# Mutations in a minibinder against archaeal ribosomal protein uL6

The target is the archaeal large ribosomal subunit protein uL6, or possibly one domain of it.

Target sequence: MIEARRLIKEIEIPDGIEVSLECDVLTVKNKEKENKRRFFYPTIAIEIKDRKIIIEPKKFSKREKKIINSYQSHINNMILGVKEGFEYKVEICASHFPMSVNVEGNEIVAKNFLGEKVPRRAKIREGVDVKIEGNIIIITGNDKEHVGQTAANCERSTRITNRDRRRFQDGLWIIHKAGKDLI

Starting 71-residue minibinder: GEPEYSEEDFERILRRVLRRLREMGYENVDLRRRYQRQIDAGAMSYSEVARELLAVDRDLDEEEREEAEAQ

Computed backbone of the complex, before any changes:
């Protein structure tokens, strides 16, 4: 009893944010922006009461404590995402071969990377906005995981496996990671 | 691919997990109703629920091993 109360997490729902829970799926909305995620573990209960999201363990262990902390982090990110959004910045680095980077459909396309004739491509995850300003790719959205994965896709798209990396530093490089208040 | 599990498999695995939790002192776990709601709503299949319950079984095995090592 005492240990269970000490592990209970309460997350306050900010004014203007709508939260609902249906079949263990939490939906967090702010106007037209929405984040959804299933939160289910046999020994952990989630409920919404009095403008709070309450995460309660029914069992005391290191595993439940880890899961509750993870749930709290995910829910805070869901709220922050629909409230303020997340942002990554990726730098376009090219020295010998001018690289042209554009958004084409659901992809970020880097042409002439190291003189290659086949463009390098990075998938843009759902709900993610991409804007290119000078040598900076600005990646934003309300889903922290989708924004981060899109930025990672950029970095991965210009990976080199058969050249000396010290001599070829061209590529797409993450220079700023998710921060809520940052821009 | 992934193993397929029947309703009978789900029931067997669920009973085992519930028994293990009860033996650990946790009887206030409404796991059957929560899973049945998701199955009835079409949100999860018996195979998906069975796989999730088997993961819980493995989690409990890990916990027991960690406790034994801490002794």
């Amino acid at each position: 009893m005492i240990e269970a109360r000490r592990l209970i997490k309460e997350i306050e729902i900010p004014d203007g944010i709508e939260v609902s829970l249906e079949c263990d799926v939490l939906t967090v909305k702010n106007k037209e922006k929405e984040n959804k995620r299933r939160f289910f573990y046999p020994t952990i209960a989630i409920e919404i009461k009095d403008r709070k999201i309450i995460i309660e363990p029914k069992k005391f262990s290191k595993r439940e404590k880890k899961i509750i902390n993870s749930y709290q982090s995910h829910i805070n990110n869901m709220i922050l995402g629909v409230k303020e959004g997340f942002e990554y910045k990726v730098e376009i680095c090219a020295s010998h071969f001018p690289m042209s980077v554009n958004v084409e459909g659901n992809e970020i396309v880097a042409k002439n990377f190291l003189g290659e004739k086949v463009p390098r491509r990075a998938k843009i995850r759902e709900g993610v906005d991409v804007k290119i300003e000078g040598n900076i790719i600005i990646i934003t959205g309300n889903d922290k995981e989708h924004v981060g994965q899109t930025a990672a896709n950029c970095e991965r798209s210009t990976r080199i496996t058969n050249r000396d990396r010290r001599r070829f530093q061209d590529g797409l490089w993450i220079i700023h990671k998710a921060g809520k208040d940052l821009i | 691919g992934e193993p397929e599990y029947s309703e009978e498999d789900f029931e067997r695995i669920l009973r085992r997990v519930l028994r293990r939790l009860r033996e650990m002192g946790y009887e206030n776990v409404d796991l059957r109703r929560r899973y049945q709601r998701q199955i009835d709503a079409g949100a999860m299949s018996y195979s998906e629920v069975a796989r999730e319950l088997l993961a819980v079984d493995r989690d409990l095995d890990e916990e027991e091993r960690e406790e034994a090592e801490a002794q």

All structures and binding outcomes here were predicted by computation, and none was measured experimentally.

## Round 1: Q38E

In the starting design, the first baseline, Gln38 of the binder's second helix hydrogen-bonded to target Asp24 and Arg38. Q38E was predicted to diminish binding greatly. The mutant could not be placed reliably on the target. Glutamate lacks the amide's hydrogen-bond donor, and repulsion from Asp24 probably outweighed any attraction to Arg38.

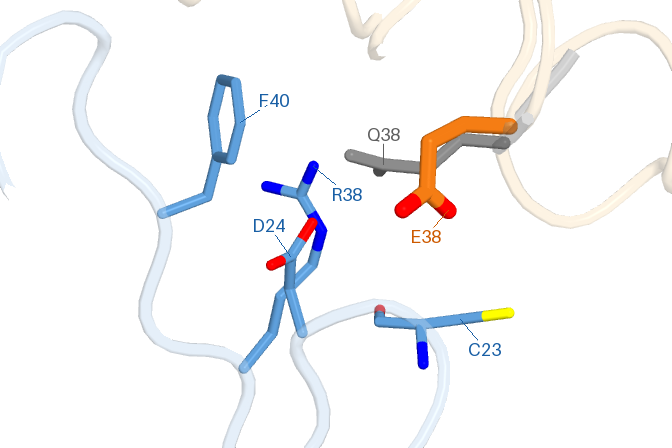
Q38E near target Cys23, Asp24, Arg38 and Phe40, with the old side chain gray, the new one orange and target residues blue. These views use one predicted model apiece and draw its polar contacts as dashes; the text goes by what most predictions agree on, which may be fewer bonds.

## Round 2: A43M

A43M lengthened a binder loop residue that made no persistent contact with the target. Computed binding went up sharply, and this became the baseline. Met43 lay against target Cys23 and Val25, while binder Gln38 also picked up Cys23. The flexible, nonpolar side chain apparently covered a hydrophobic patch beyond alanine's reach.

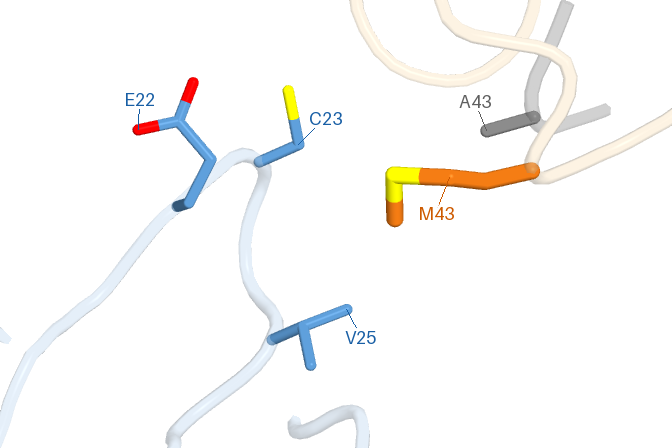
A43M with target Glu22, Cys23 and Val25.

## Round 3: R34W

Arg34, in the binder's second helix, formed a salt bridge with target Asp24, rested on Phe40 and hydrogen-bonded to the Ile44 backbone. R34W was predicted to be severely damaging. No dependable binding mode emerged, plausibly because a rigid, neutral indole cannot reproduce arginine's combination of charge, reach and hydrogen bonding.

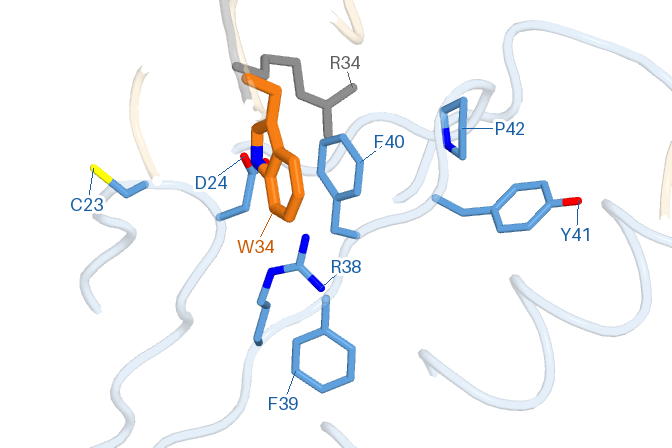
R34W laid onto the earlier design's pose, with target Cys23, Asp24 and Arg38 through Pro42.

## Round 4: L31E

On the same helix, L31E replaced a leucine nestled against target Phe40 and Pro42. The mutation was expected to reduce affinity drastically. The modelled complex became uncertain, probably reflecting the cost of stripping water from a carboxylate beside two nonpolar rings.

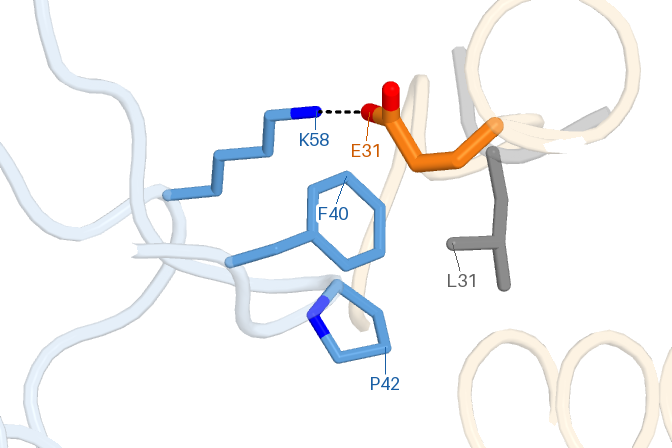
L31E with target Phe40, Pro42 and Lys58.

## Round 5: M44E

Binder Met44, a loop residue, leaned on target Arg38. M44E was computed to be unfavorable. Glu44 kept that contact and added a salt bridge, so the contacts alone do not explain the decline. Perhaps the new ion pair failed to repay its desolvation cost, with binder Glu52 already positioned to pair with that arginine.

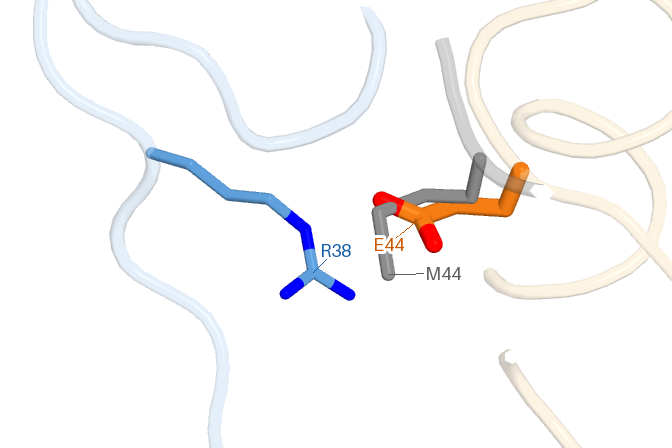
M44E beside target Arg38.

## Round 6: E63R

E63R reversed the charge of a residue in the binder's third helix that formed a salt bridge with target Lys59. Computed binding went down. The new arginine paired with target Glu64, hydrogen-bonded to Tyr41 and lay against the target's own Arg63, while binder Tyr26 gained contacts with Thr43 and Glu64.

However, the Lys59 bridge disappeared, as did binder Glu62's bridge to target Arg63 and binder Arg34's hydrogen bond to the Ile44 backbone. These losses, and the extra positive charge near two basic residues, seem to have outweighed the gains.

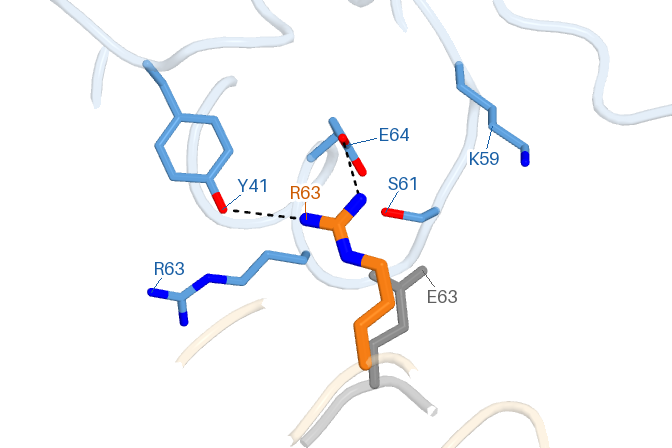
E63R with target Tyr41, Lys59, Ser61, Arg63 and Glu64.

## Round 7: Y35F

Y35F removed the hydroxyl from a tyrosine in the binder's second helix that sat against target Phe40. This was predicted to diminish binding substantially. Phe35 still met Phe40, and binder Gln38 gained a hydrogen bond to the target's Cys23 backbone. The hydroxyl appears to matter, but the interface contacts do not reveal why.

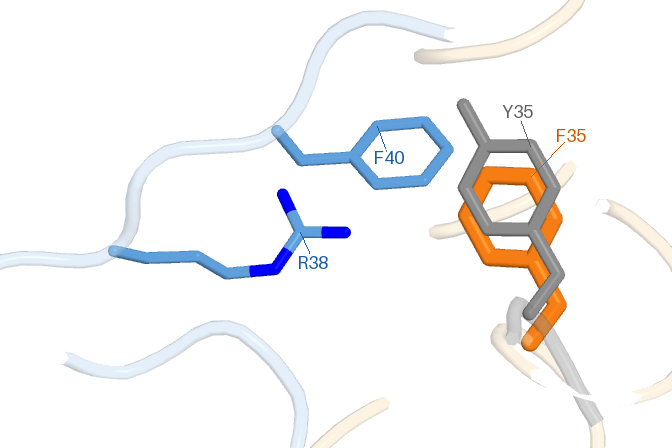
Y35F with target Arg38 and Phe40.

## Round 8: R34N

R34N put a short amide in place of the binder arginine that engaged target Asp24, Phe40 and the Ile44 backbone. Predicted binding fell steeply. As with tryptophan, the binder's placement was unreliable. That both a bulky and a small polar replacement fared so poorly suggests a need for arginine's length and positive charge.

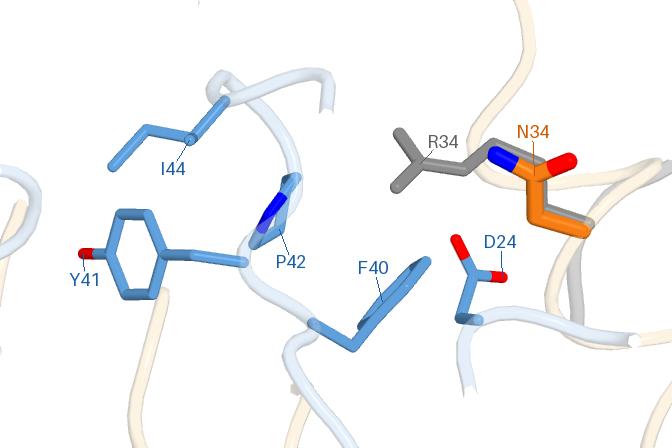
R34N laid onto the earlier design's pose, with target Asp24, Phe40, Tyr41, Pro42 and Ile44.

## Round 9: E63N

E63N shortened and neutralized the binder glutamate paired with target Lys59. It was computed to be highly unfavorable. Asn63 only grazed target Lys59, Ser61 and Arg63. The binder also lost Arg34's bond to the Ile44 backbone, Gln38's contact with Cys23 and Glu62's bridge to Arg63. Both replacements at position 63 gave up the Lys59 bridge, and arginine may have suffered less because it found other partners.

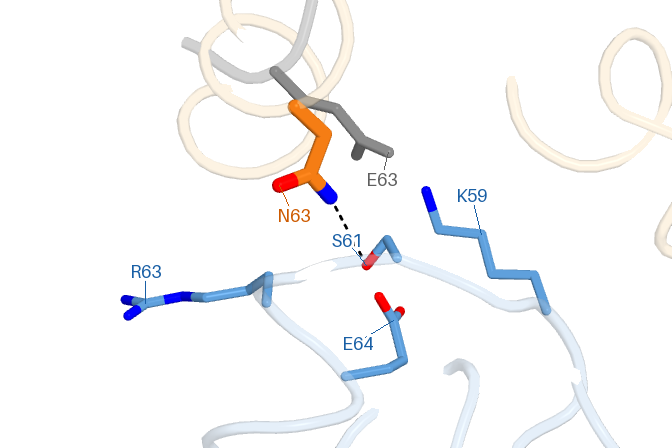
E63N with target Lys59, Ser61, Arg63 and Glu64.

## Round 10: Y26W

Tyr26, in the loop after the binder's first helix, rested against target Lys59. Y26W was expected to reduce affinity considerably. Trp26 touched both Lys58 and Lys59, but binder Arg34 lost its hydrogen bond to the target's Ile44 backbone. The larger ring may have nudged the binder out of its preferred seating.

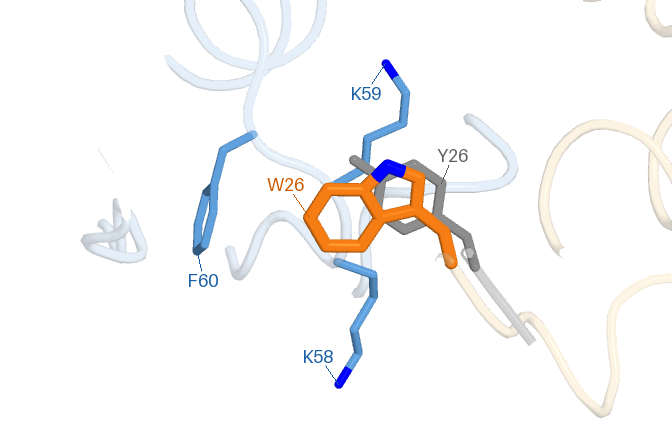
Y26W with target Lys58, Lys59 and Phe60.

## Round 11: E62W

In the binder's third helix, E62W replaced a glutamate that formed a salt bridge with target Arg63. The mutation was predicted to be tolerated, without a gain that would change the baseline.

Trp62 found no lasting partner. Binder Met24 gained a backbone hydrogen bond to target Lys59, and Tyr26 gained a contact with Thr43 and a hydrogen bond to Arg63. Meanwhile, the binder lost Arg34's bond to Ile44, Gln38's contact with Cys23 and Asp59's bridge to Arg63. These changes may have roughly cancelled.

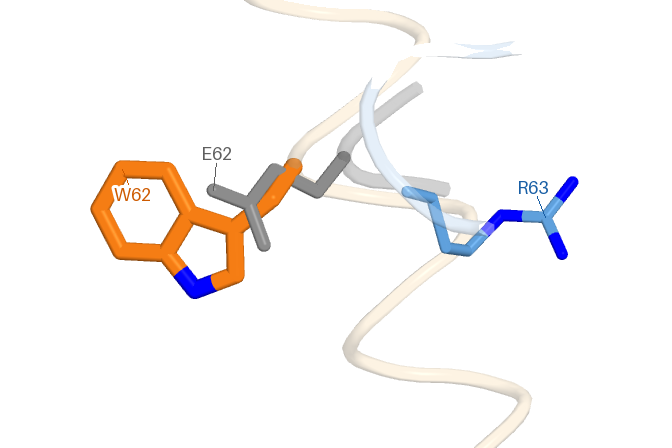
E62W beside target Arg63.

## Round 12: V56F

Val56, also in the binder's third helix, contacted target Tyr41 and Pro42. V56F was predicted to boost binding and joined A43M in the baseline. Phe56 retained both contacts and extended to target Thr43. Its ring probably covered more of this uncharged stretch of loop than valine could.

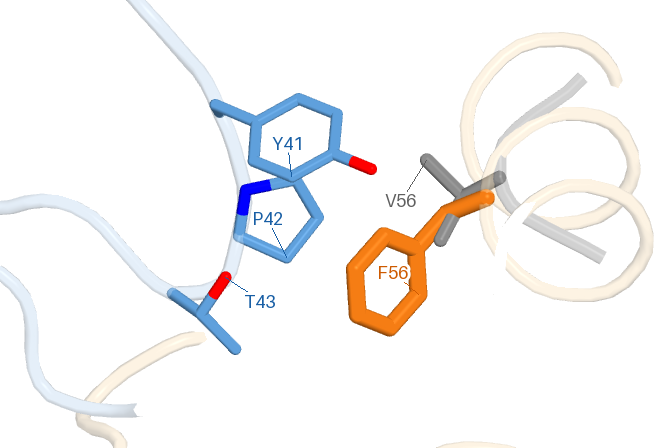
V56F with target Tyr41, Pro42 and Thr43.

## Round 13: Y26H

Y26H exchanged the binder tyrosine lying against target Lys59 for a smaller ring. Computed binding stayed about level, and the baseline kept tyrosine. His26 preserved the Lys59 contact. Taken with the tryptophan result, this suggests that the site accepts a single ring more readily than a fused pair.

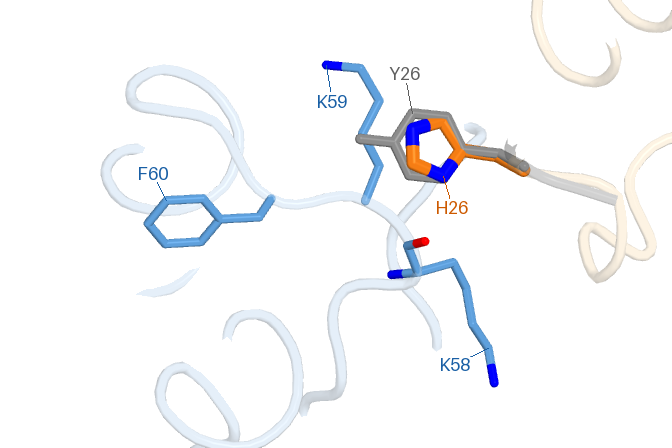
Y26H with target Lys58, Lys59 and Phe60.

## Round 14: M44L

M44L substituted a branched hydrophobic residue for the binder methionine on target Arg38. Expected affinity was essentially unchanged, so methionine stayed. Leu44 only brushed Arg38, implying that close contact contributes little here. The earlier glutamate penalty may therefore have come from introducing charge.

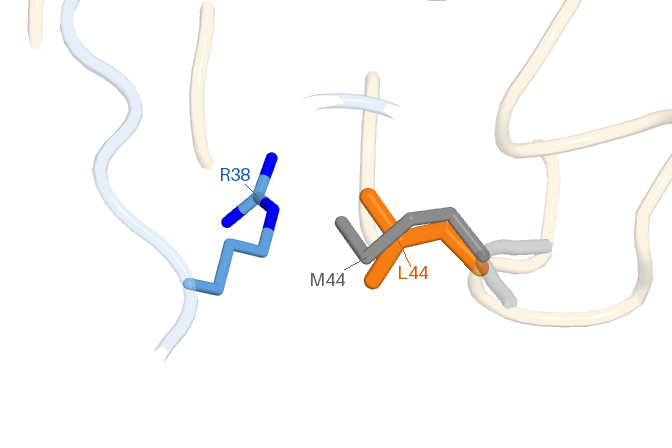
M44L beside target Arg38.

## Round 15: N28D

Binder Asn28, a loop residue, made only glancing contact with target Lys58. N28D was computed to be neutral and was not kept. Asp28 formed no stable interaction with the target, so the lysine was presumably too distant or mobile for a useful salt bridge.

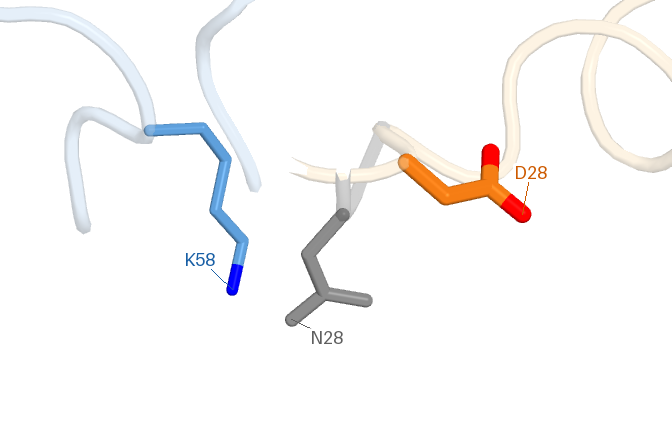
N28D near target Lys58.

## Round 16: N28G

N28G removed the same binder side chain, which had just skimmed target Lys58. Computed binding hardly moved, and the baseline stood. Gly28 had no sustained target contact, again suggesting that this position is peripheral.

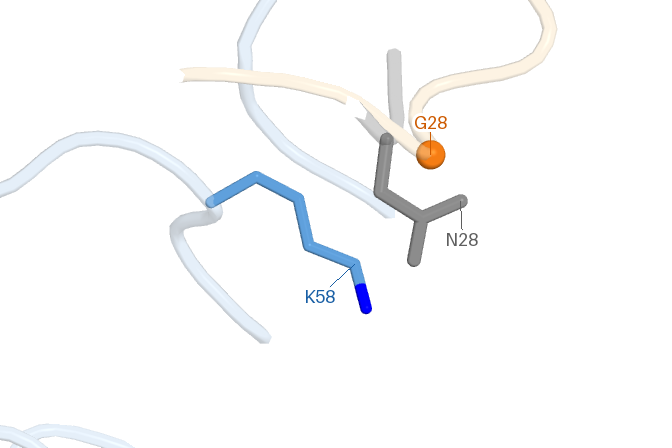
N28G near target Lys58.

## Round 17: E69A

E69A trimmed a glutamate near the end of the binder's third helix that had no regular target partner. It was predicted to be tolerated, with no real benefit, and was not retained. Ala69 likewise stayed clear of the target, which probably explains the indifference.

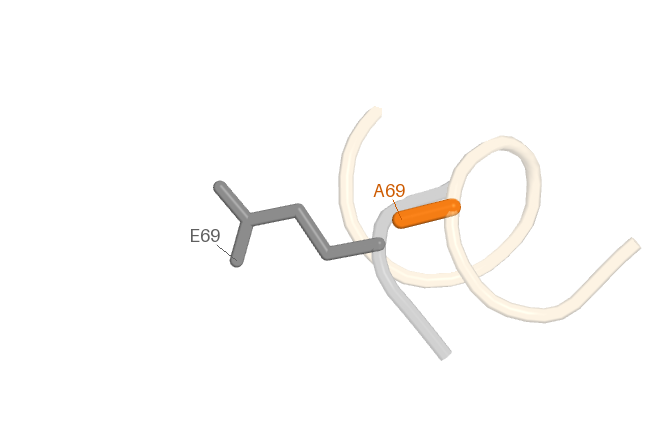
E69A, with no target residue close enough to be drawn.

## The final design: A43M and V56F

The best design carried A43M and V56F. It had a confidently modelled interface and was predicted to bind far better than the starting minibinder.

Final sequence: GEPEYSEEDFERILRRVLRRLREMGYENVDLRRRYQRQIDAGMMSYSEVARELLAFDRDLDEEEREEAEAQ

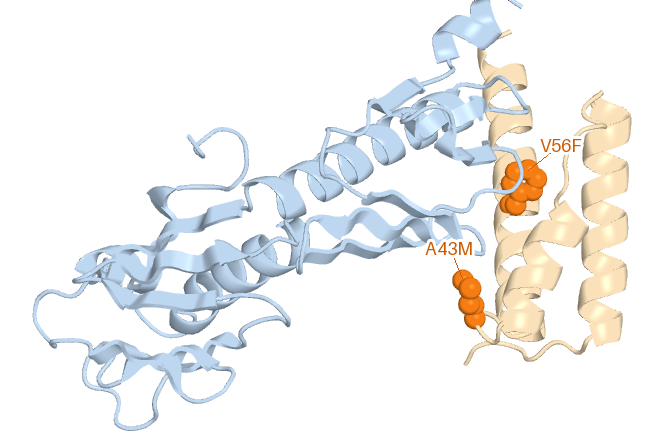
The final complex, with the target pale blue, the binder pale orange and the side chains that differ from the start as orange spheres.

## What this target wants from a binder

The predictions favored broader hydrophobic coverage at two sites: binder Met43 over target Cys23 and Val25, and binder Phe56 along target Tyr41, Pro42 and Thr43. Around target Phe40, they favored nonpolar Leu31 and Tyr35 with its hydroxyl intact.

Among the polar positions, they favored the binder's long, cationic Arg34 and neutral Gln38 facing target Asp24, and its acidic Glu63 facing target Lys59. The salt bridges from binder Glu52 to target Arg38 and binder Asp59 to target Arg63 were also present in the final model, but neither position was mutated.

Binder position 26 accepted tyrosine or histidine, position 44 accepted methionine or leucine, and positions 28, 62 and 69 tolerated the substitutions tried. The predictions argued against glutamate at 31, 38 or 44, tryptophan at 26, and giving up the charge at 34 or 63. Extra contacts alone did not ensure better computed binding: both improvements added nonpolar surface while leaving the existing polar interactions in place.